Student: The target is a nucleotidyltransferase domain-containing protein from Clostridia.

Target sequence: MPYNVKIELENLLKEINQVSDVNFIYLFGSYAYGNPNEDSDLDICIVTNDKSKRKIEIMKLIRKSISKVATMPVDLLVYYSDEFNERAKLECTMEHEILLQGVKLYG

Starting minibinder: MSREELLELLTRLFLQIYLEKDIDSAYEAINEMMKRYAPNDEELRRVFVEASYKAFREYYKREERQ

The two are predicted to dock like this:
């Protein structure tokens, strides 16, 4: 993983952890298990314990917070912990791929 | 048909399934199709899985814009 991407991820993690009661954060997609290029997004999956808010609201708060530090395009998935775990049991789901091949950044 | 043609066809089909059903029902429908049509064909199962990932990413992008 390139040094600039490591620094980007560290800055993003600081902001994300300030916004929500996060259980896990995964890096997935091309930077985790593919061949990234300069047009590639950082694909970040947030698994939250915070059921007091709708997932879309949590996503908006995270996007607002990370906009202060982000220098690369970021693609976000937000899940509650129970739905992520249940869906990851099925082979055909993005959650399964993330659990199997993703890089755990937090949790 | 070629692998690429099948992948494109399944991606479009699975995207419609994601758009028409709640997400858990869509996953179950795709899983049942995979069991029915590719029970013992590992290469075909991988095409189904790849199509599901690609369709899900497109579905999620559309949902985020709303």
């Amino acid at each position: 993983m390139p040094y600039n991407v490591k620094i980007e991820l560290e800055n993003l993690l600081k902001e994300i952890n300030q916004v929500s009661d996060v259980n896990f954060i995964y890096l997935f997609g091309s930077y985790a298990y593919g061949n990234p290029n300069e047009d590639s997004d950082l694909d970040i999956c947030i698994v939250t314990n915070d059921k007091s808010k709708r997932k879309i609201e949590i996503m908006k708060l995270i996007r607002k917070s990370i906009s202060k530090v982000a220098t690369m395009p970021v693609d976000l998935l937000v899940y509650y912990s129970d739905e992520f775990n249940e869906r990851a049991k099925l082979e055909c789901t993005m959650e399964h791929e993330i659990l199997l091949q993703g890089v755990k950044l937090y949790g | 048909m070629s692998r690429e043609e099948l992948l494109e066809l399944l991606t479009r089909l699975f995207l419609q399934i994601y758009l028409e059903k709640d997400i858990d029902s869509a996953y179950e429908a795709i899983n049942e199709m995979m069991k029915r049509y590719a029970p013992n064909d590992e290469e075909l199962r991988r095409v189904f899985v790849e199509a599901s990932y690609k369709a899900f990413r497109e579905y999620y992008k559309r949902e985020e814009r709303q």

Tutor: Every structure and every effect on binding here is computed rather than measured, resting on a prediction model's assessment of the interface.

Student: What does D24Y+F56L do to the binder?

Tutor: It ranks far worse than the starting design, our reference. In the binder, D24 on helix 2 originally forms a salt bridge with target R87, while F56 on helix 3 rests against target M94. The mutant cannot be placed reliably on the target. Losing the charge, the aromatic ring or both could be responsible.

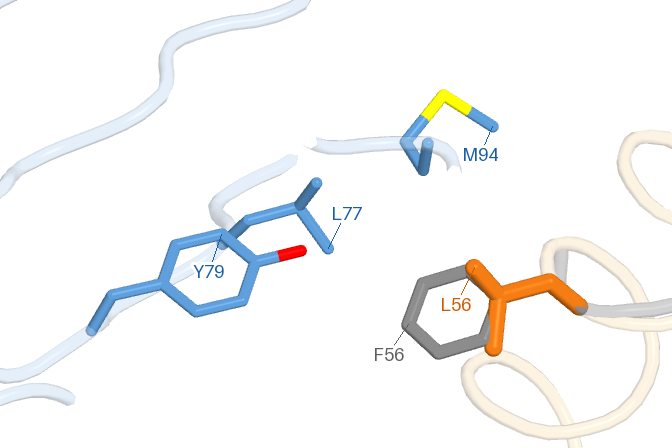
F56L overlaid on the reference pose, with the old side chain gray, the new one orange, and target L77, Y79 and M94 blue. These views use one predicted model apiece and draw its polar contacts as dashes; the description keeps to bonds found in a majority of the models.

Student: And Y27A+F56L?

Tutor: Predicted affinity falls sharply. The binder's Y27, on helix 2, lies against target R87, T93 and E95 and hydrogen-bonds to E95. Alanine is too small to do that work, and no dependable pose emerges. Since F56 also changes, the blame cannot go to Y27A alone.

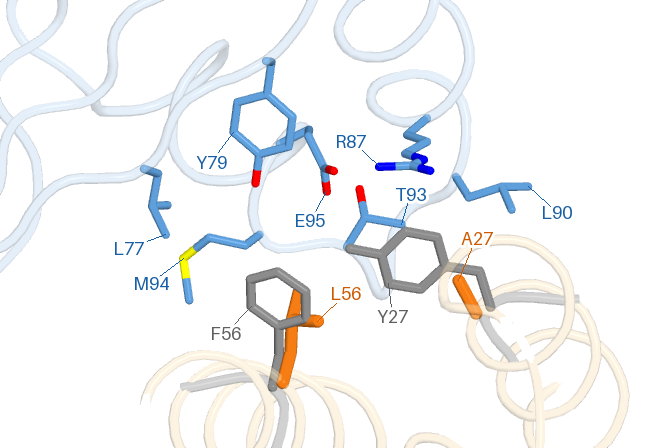
Y27A+F56L overlaid on the reference pose, near target R87, T93, M94 and E95.

Student: How does Y27I+Y60R fare?

Tutor: Computed binding goes down. Isoleucine lacks the hydroxyl that Y27 offers target E95. On binder helix 3, the original Y60 touches target M59 and L77 and hydrogen-bonds to the backbone of V78. The mutant's placement is too uncertain to say what either new side chain does.

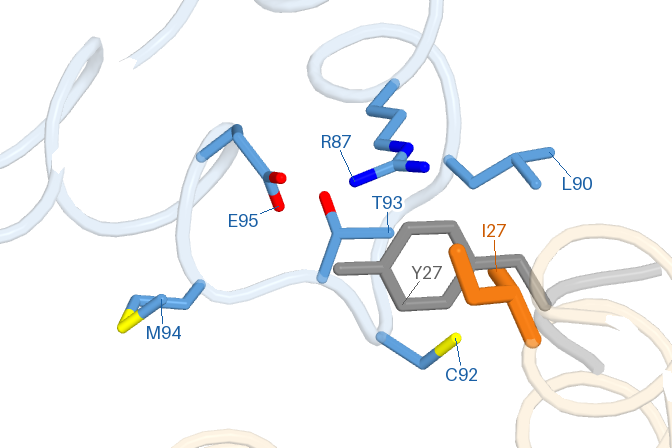
Y27I beside target R87, T93 and E95.

Student: What about E28D+F56E?

Tutor: It ranks worse. E28, on binder helix 2, only grazes target L90, whereas F56 sits against target M94. A carboxylate is a poor partner for methionine, which makes F56E the likelier culprit, but that is an inference, with no trustworthy pose to check it against.

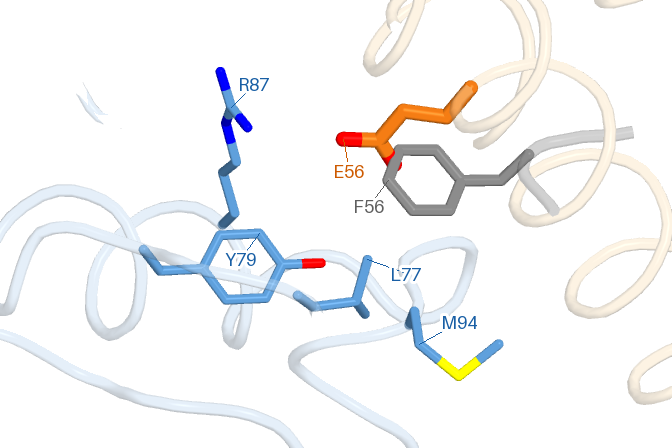
F56E with target L77, Y79, R87 and M94.

Student: What happens with Y27R+Y53F?

Tutor: Predicted binding is much weaker. Arginine at binder position 27 would bring a positive charge near target R87, where tyrosine had packed. Y53, on binder helix 3, contacts target T93, M94 and E97, and phenylalanine keeps its ring but drops the hydroxyl. The new arrangement is unresolved, and either swap could contribute.

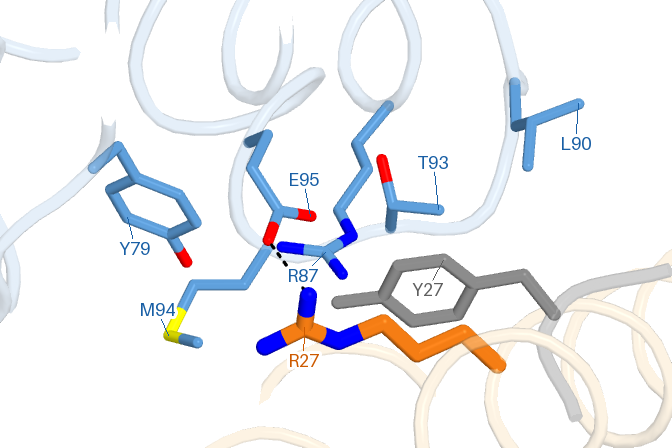
Y27R near target R87, T93 and E95.

Student: And F56Y+Y60V?

Tutor: The pair is predicted to be very damaging, so the starting design is still the reference. F56Y adds a hydroxyl to the ring that meets target M94, while Y60V removes the reach toward target M59 and L77 and the group that bonds to the V78 backbone. Either might spoil the fit, though the prediction settles on no convincing pose.

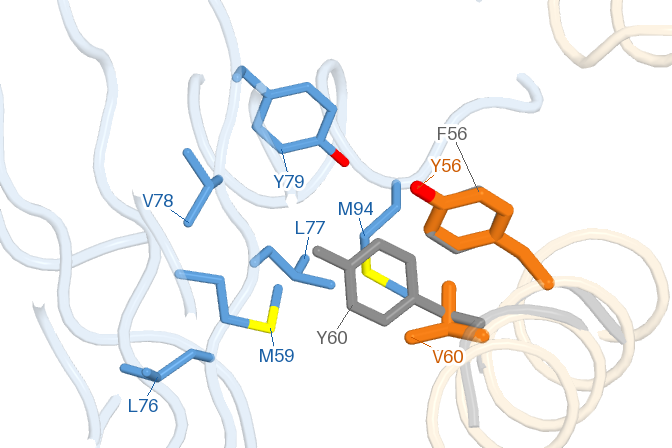
F56Y+Y60V overlaid on the reference pose, with target M59, L77, V78 and M94.

Student: What does E64K do?

Tutor: Predicted affinity rises sharply, and this mutant becomes the reference. E64, on binder helix 3, touches target M59 and pairs with R63, but also sits close to the negative charge of target D75. Lysine instead forms salt bridges with target D41, D43 and D75. Reversing the charge plausibly turns repulsion into attraction at this acidic patch.

Elsewhere, binder Y27 and Y53 gain hydrogen bonds to the backbones of target M94 and E91, respectively, and binder N31 meets target L90. Some packing is lost, including binder I23 against target R87 and binder M34 against target E91.

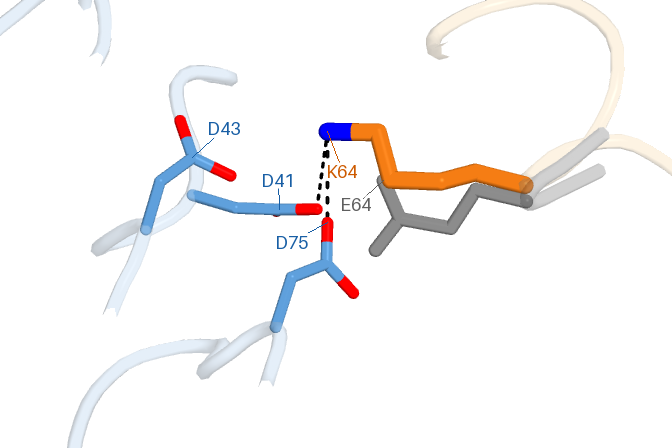
E64K with target D41, D43 and D75, the old binder overlaid on the new pose.

Student: How about Y60R+E63L?

Tutor: It ranks better, and both swaps carry forward. With K64 present, binder Y60 lies against target F28 and L77. Arginine trades that packing for a salt bridge to target D75, and binder N31 gains a hydrogen bond to the target's C92 backbone. Position 63, also on binder helix 3, has no consistent contact before or after.

Y60R is thus the likelier contributor, though it isn't isolated. Its earlier poor showing came alongside Y27I and without K64, so context may matter.

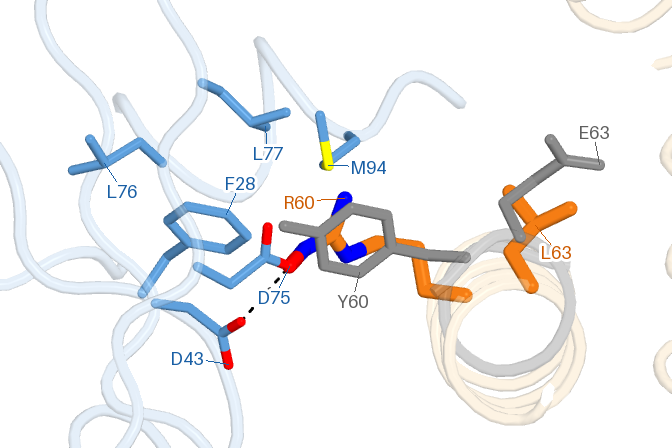
Y60R+E63L with target F28, D43, D75 and L77.

Student: What comes of I23Y?

Tutor: Computed binding goes down a long way. I23, on binder helix 2, just brushes target R87, and tyrosine finds no lasting partner. The pose shifts, and binder Y27 loses its hydrogen bonds to target E95 and the M94 backbone. The bulkier ring may be dislodging a useful neighbour, even from a position that hardly meets the target.

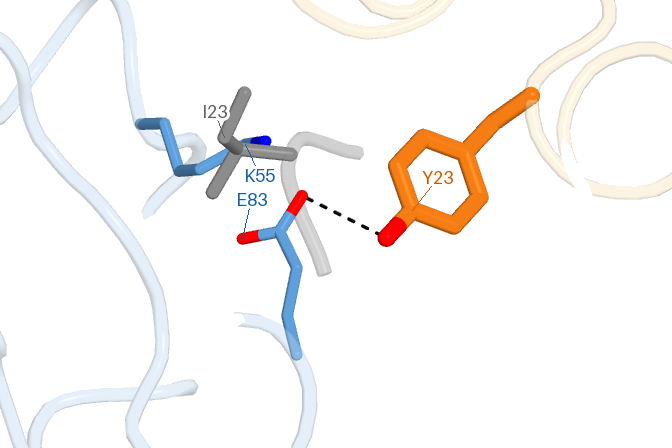
I23Y with target K55 and E83, the old binder overlaid on the new pose.

Student: And R45F+Y53H?

Tutor: It ranks about the same, so the reference stays. On binder helix 3, R45 gives up its salt bridge to target E91, and phenylalanine packs there instead. H53 keeps tyrosine's hydrogen bond to the target's E91 backbone and its contact with E97, adding a bond to the T93 backbone. Meanwhile, binder N31 loses its hold on target C92. Gains and losses may cancel.

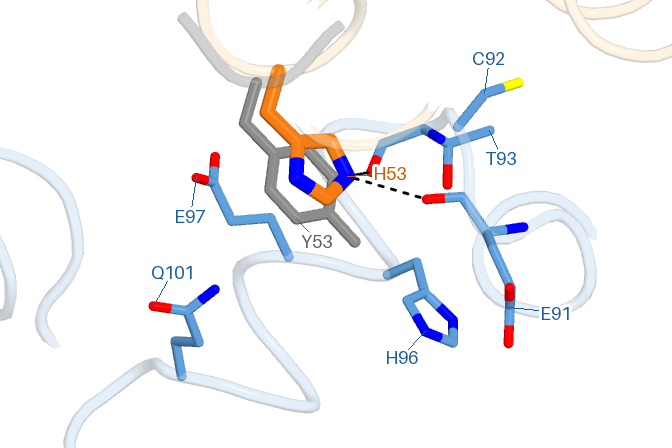
Y53H among target E91, C92, T93 and E97.

Student: Where does Y53R+R60V land?

Tutor: Predicted binding is far weaker. Binder R53 retains tyrosine's contacts and adds a salt bridge to target E97, but V60 loses the bridge to target D75 with nothing steady in its place. Binder Y27 and N31 also lose hydrogen bonds to the target backbone. Removing charge from position 60 is a plausible cause, although Y53R could contribute.

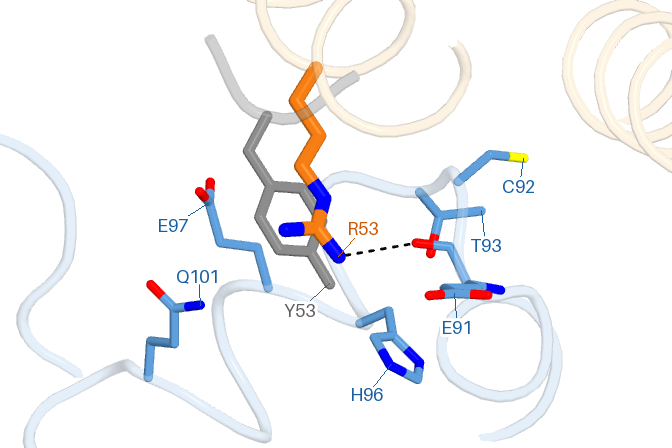
Y53R beside target E91, H96 and E97.

Student: What is the effect of Y27E+N31L?

Tutor: Predicted affinity falls steeply. In the reference, binder Y27 hydrogen-bonds to target E95 and the M94 backbone, while N31, a turn along helix 2, touches target L90 and bonds to the C92 backbone. Glutamate could repel E95, and leucine's side chain cannot hydrogen-bond. Both explanations are tentative, because the mutant's position on the target is unclear.

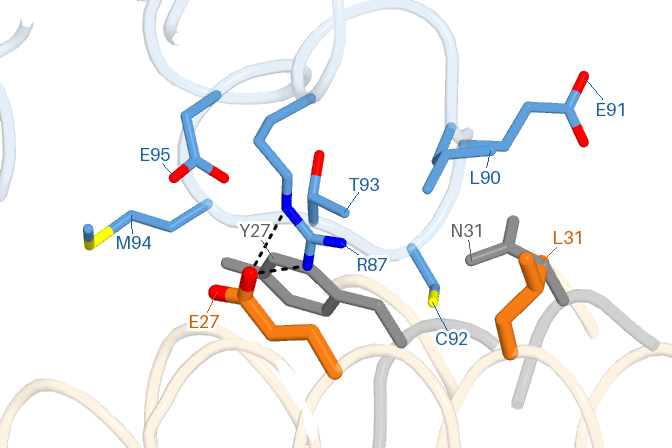
Y27E+N31L with target L90, C92, M94 and E95.

Student: How does R45K+K64R compare?

Tutor: It is predicted to be tolerated, with no real change, and the reference is kept. Binder K45 preserves the salt bridge to target E91. R64 still pairs with target D41 and D75, though no longer with D43. This suggests that either positive side chain can serve at these positions.

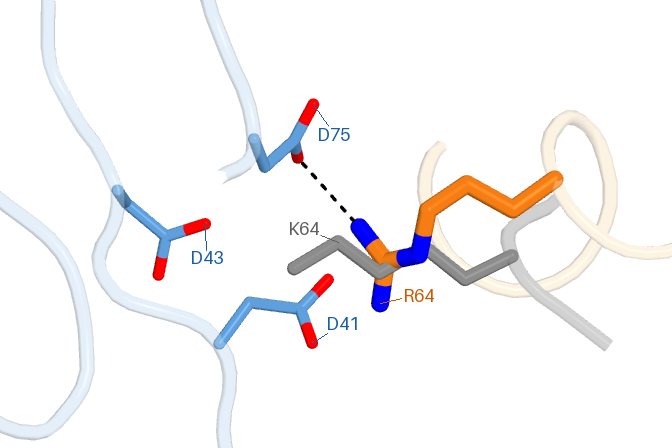
K64R with target D41, D43 and D75.

Student: What about R45F+S52D?

Tutor: That mutant ranks far worse. S52, on binder helix 3, nestles against target C92 and hydrogen-bonds to its backbone, where a larger, charged aspartate may not fit. R45F removes the bridge to target E91, but it appeared tolerable alongside Y53H, so suspicion falls on S52D. There is no reliable pose to confirm this.

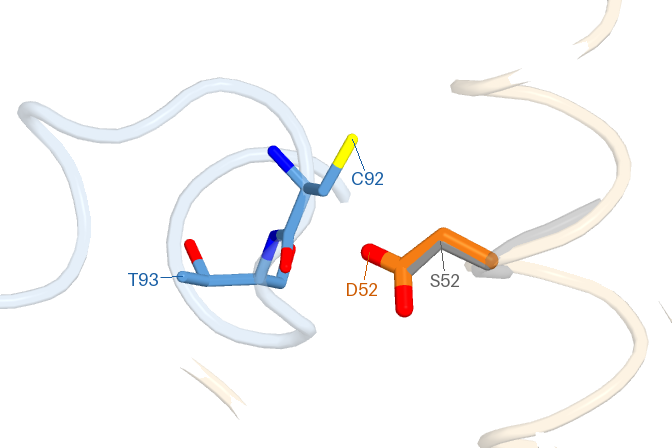
S52D overlaid on the reference pose, beside target C92 and T93.

Student: And I23V+N31Q?

Tutor: Computed binding goes up, making this the new reference. On binder helix 2, V23 only skims target R87, as isoleucine did. Q31 keeps the contact with target L90 but gives up asparagine's packing and hydrogen bond at C92. Binder Y27 and Y53 now touch C92, while binder M34 loses contact with target E91 and C92. These exchanges don't clearly explain the gain, and neither swap can be credited alone.

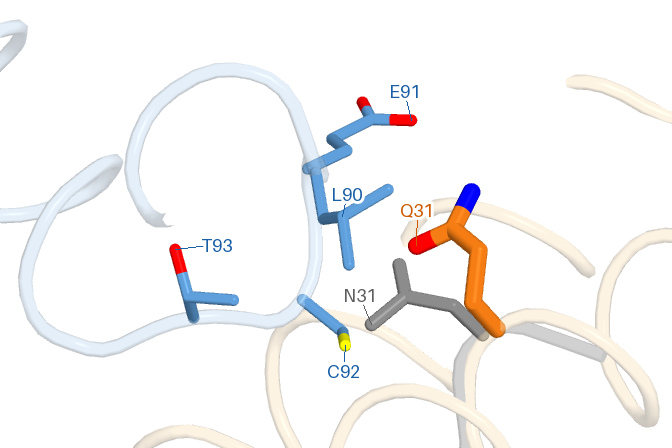
N31Q with target L90, E91, C92 and T93.

Student: What does V49I do?

Tutor: Predicted affinity is essentially unchanged, and the swap is not kept. Valine and isoleucine at this spot on binder helix 3 both lean on target E91, so the extra carbon seems to add little.

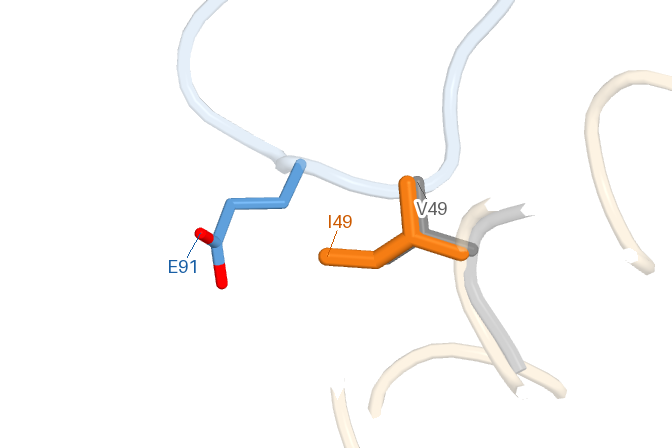
V49I beside target E91.

Student: How does R60K fare?

Tutor: It is predicted to be highly damaging. In the reference, binder R60 rests on target F28 and forms salt bridges with D43 and D75. Lysine keeps the charge, yet yields no credible pose. Arginine's longer reach and broad, flat guanidinium group may be needed to engage these partners together.

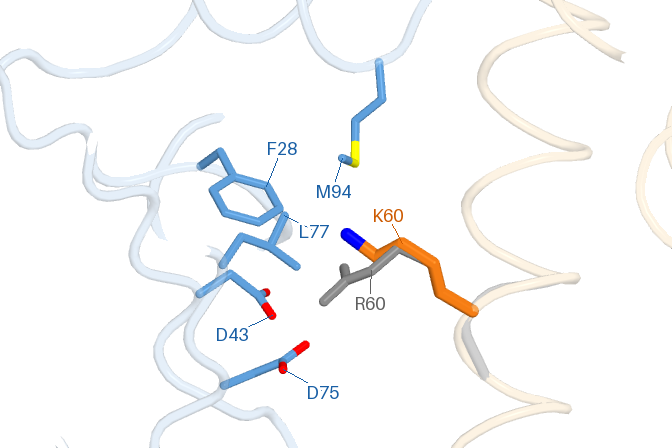
R60K overlaid on the reference pose, with target F28, D43 and D75.

Student: And R60E?

Tutor: Predicted binding is much weaker, and the reference stands. The binder adopts a different pose, where E60 pairs with target R63 but lies against the like-charged D75. Losing arginine's bridges to target D43 and D75 while introducing repulsion probably accounts for the drop.

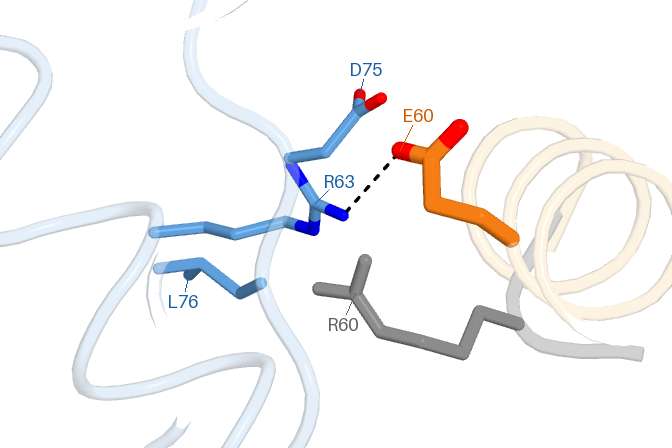
R60E with target R63, D75 and L76, the old binder overlaid on the new pose.

Student: Which design is best overall?

Tutor: The one carrying I23V+N31Q+Y60R+E63L+E64K. It ranks far better than the start, and its interface is predicted with confidence.

Final sequence: MSREELLELLTRLFLQIYLEKDVDSAYEAIQEMMKRYAPNDEELRRVFVEASYKAFREYRKRLKRQ

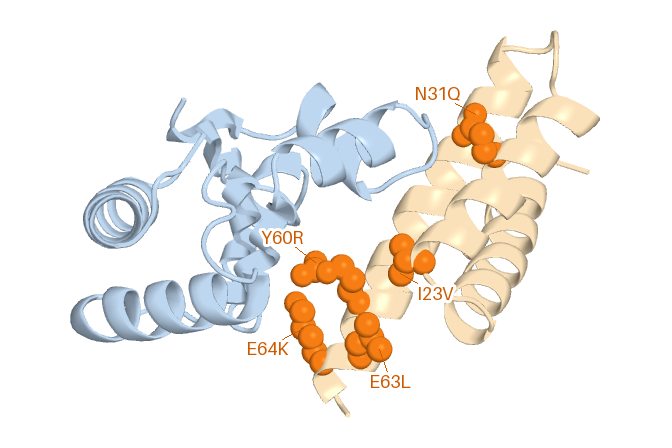
The final complex, with the target pale blue, the binder pale orange, and side chains that differ from the start as orange spheres.

Student: So what does this target want from a binder?

Tutor: The predictions favor positive charge facing the target's acidic D41, D43 and D75. That means lysine or arginine at binder position 64 and, in this setting, specifically arginine at 60. Glutamate is disfavored at both.

They also favor a close fit along the target from R87 to E97. There the binder's Y27 supplies a ring and hydrogen bonds, the small S52 bonds to the target's C92 backbone, and F56 covers target M94. Binder position 53 suits a hydrogen-bonding ring, tyrosine or perhaps histidine. Binder D24 and R57 add salt bridges to target R87 and E97, while binder positions 45 and 49 allow some variation. V23 and Q31 are favored as a pair.

The predictions argue against tyrosine at binder position 23 and lysine at 60. They also discourage aspartate at 52 and replacing Y27 or F56, though that evidence comes only from paired swaps.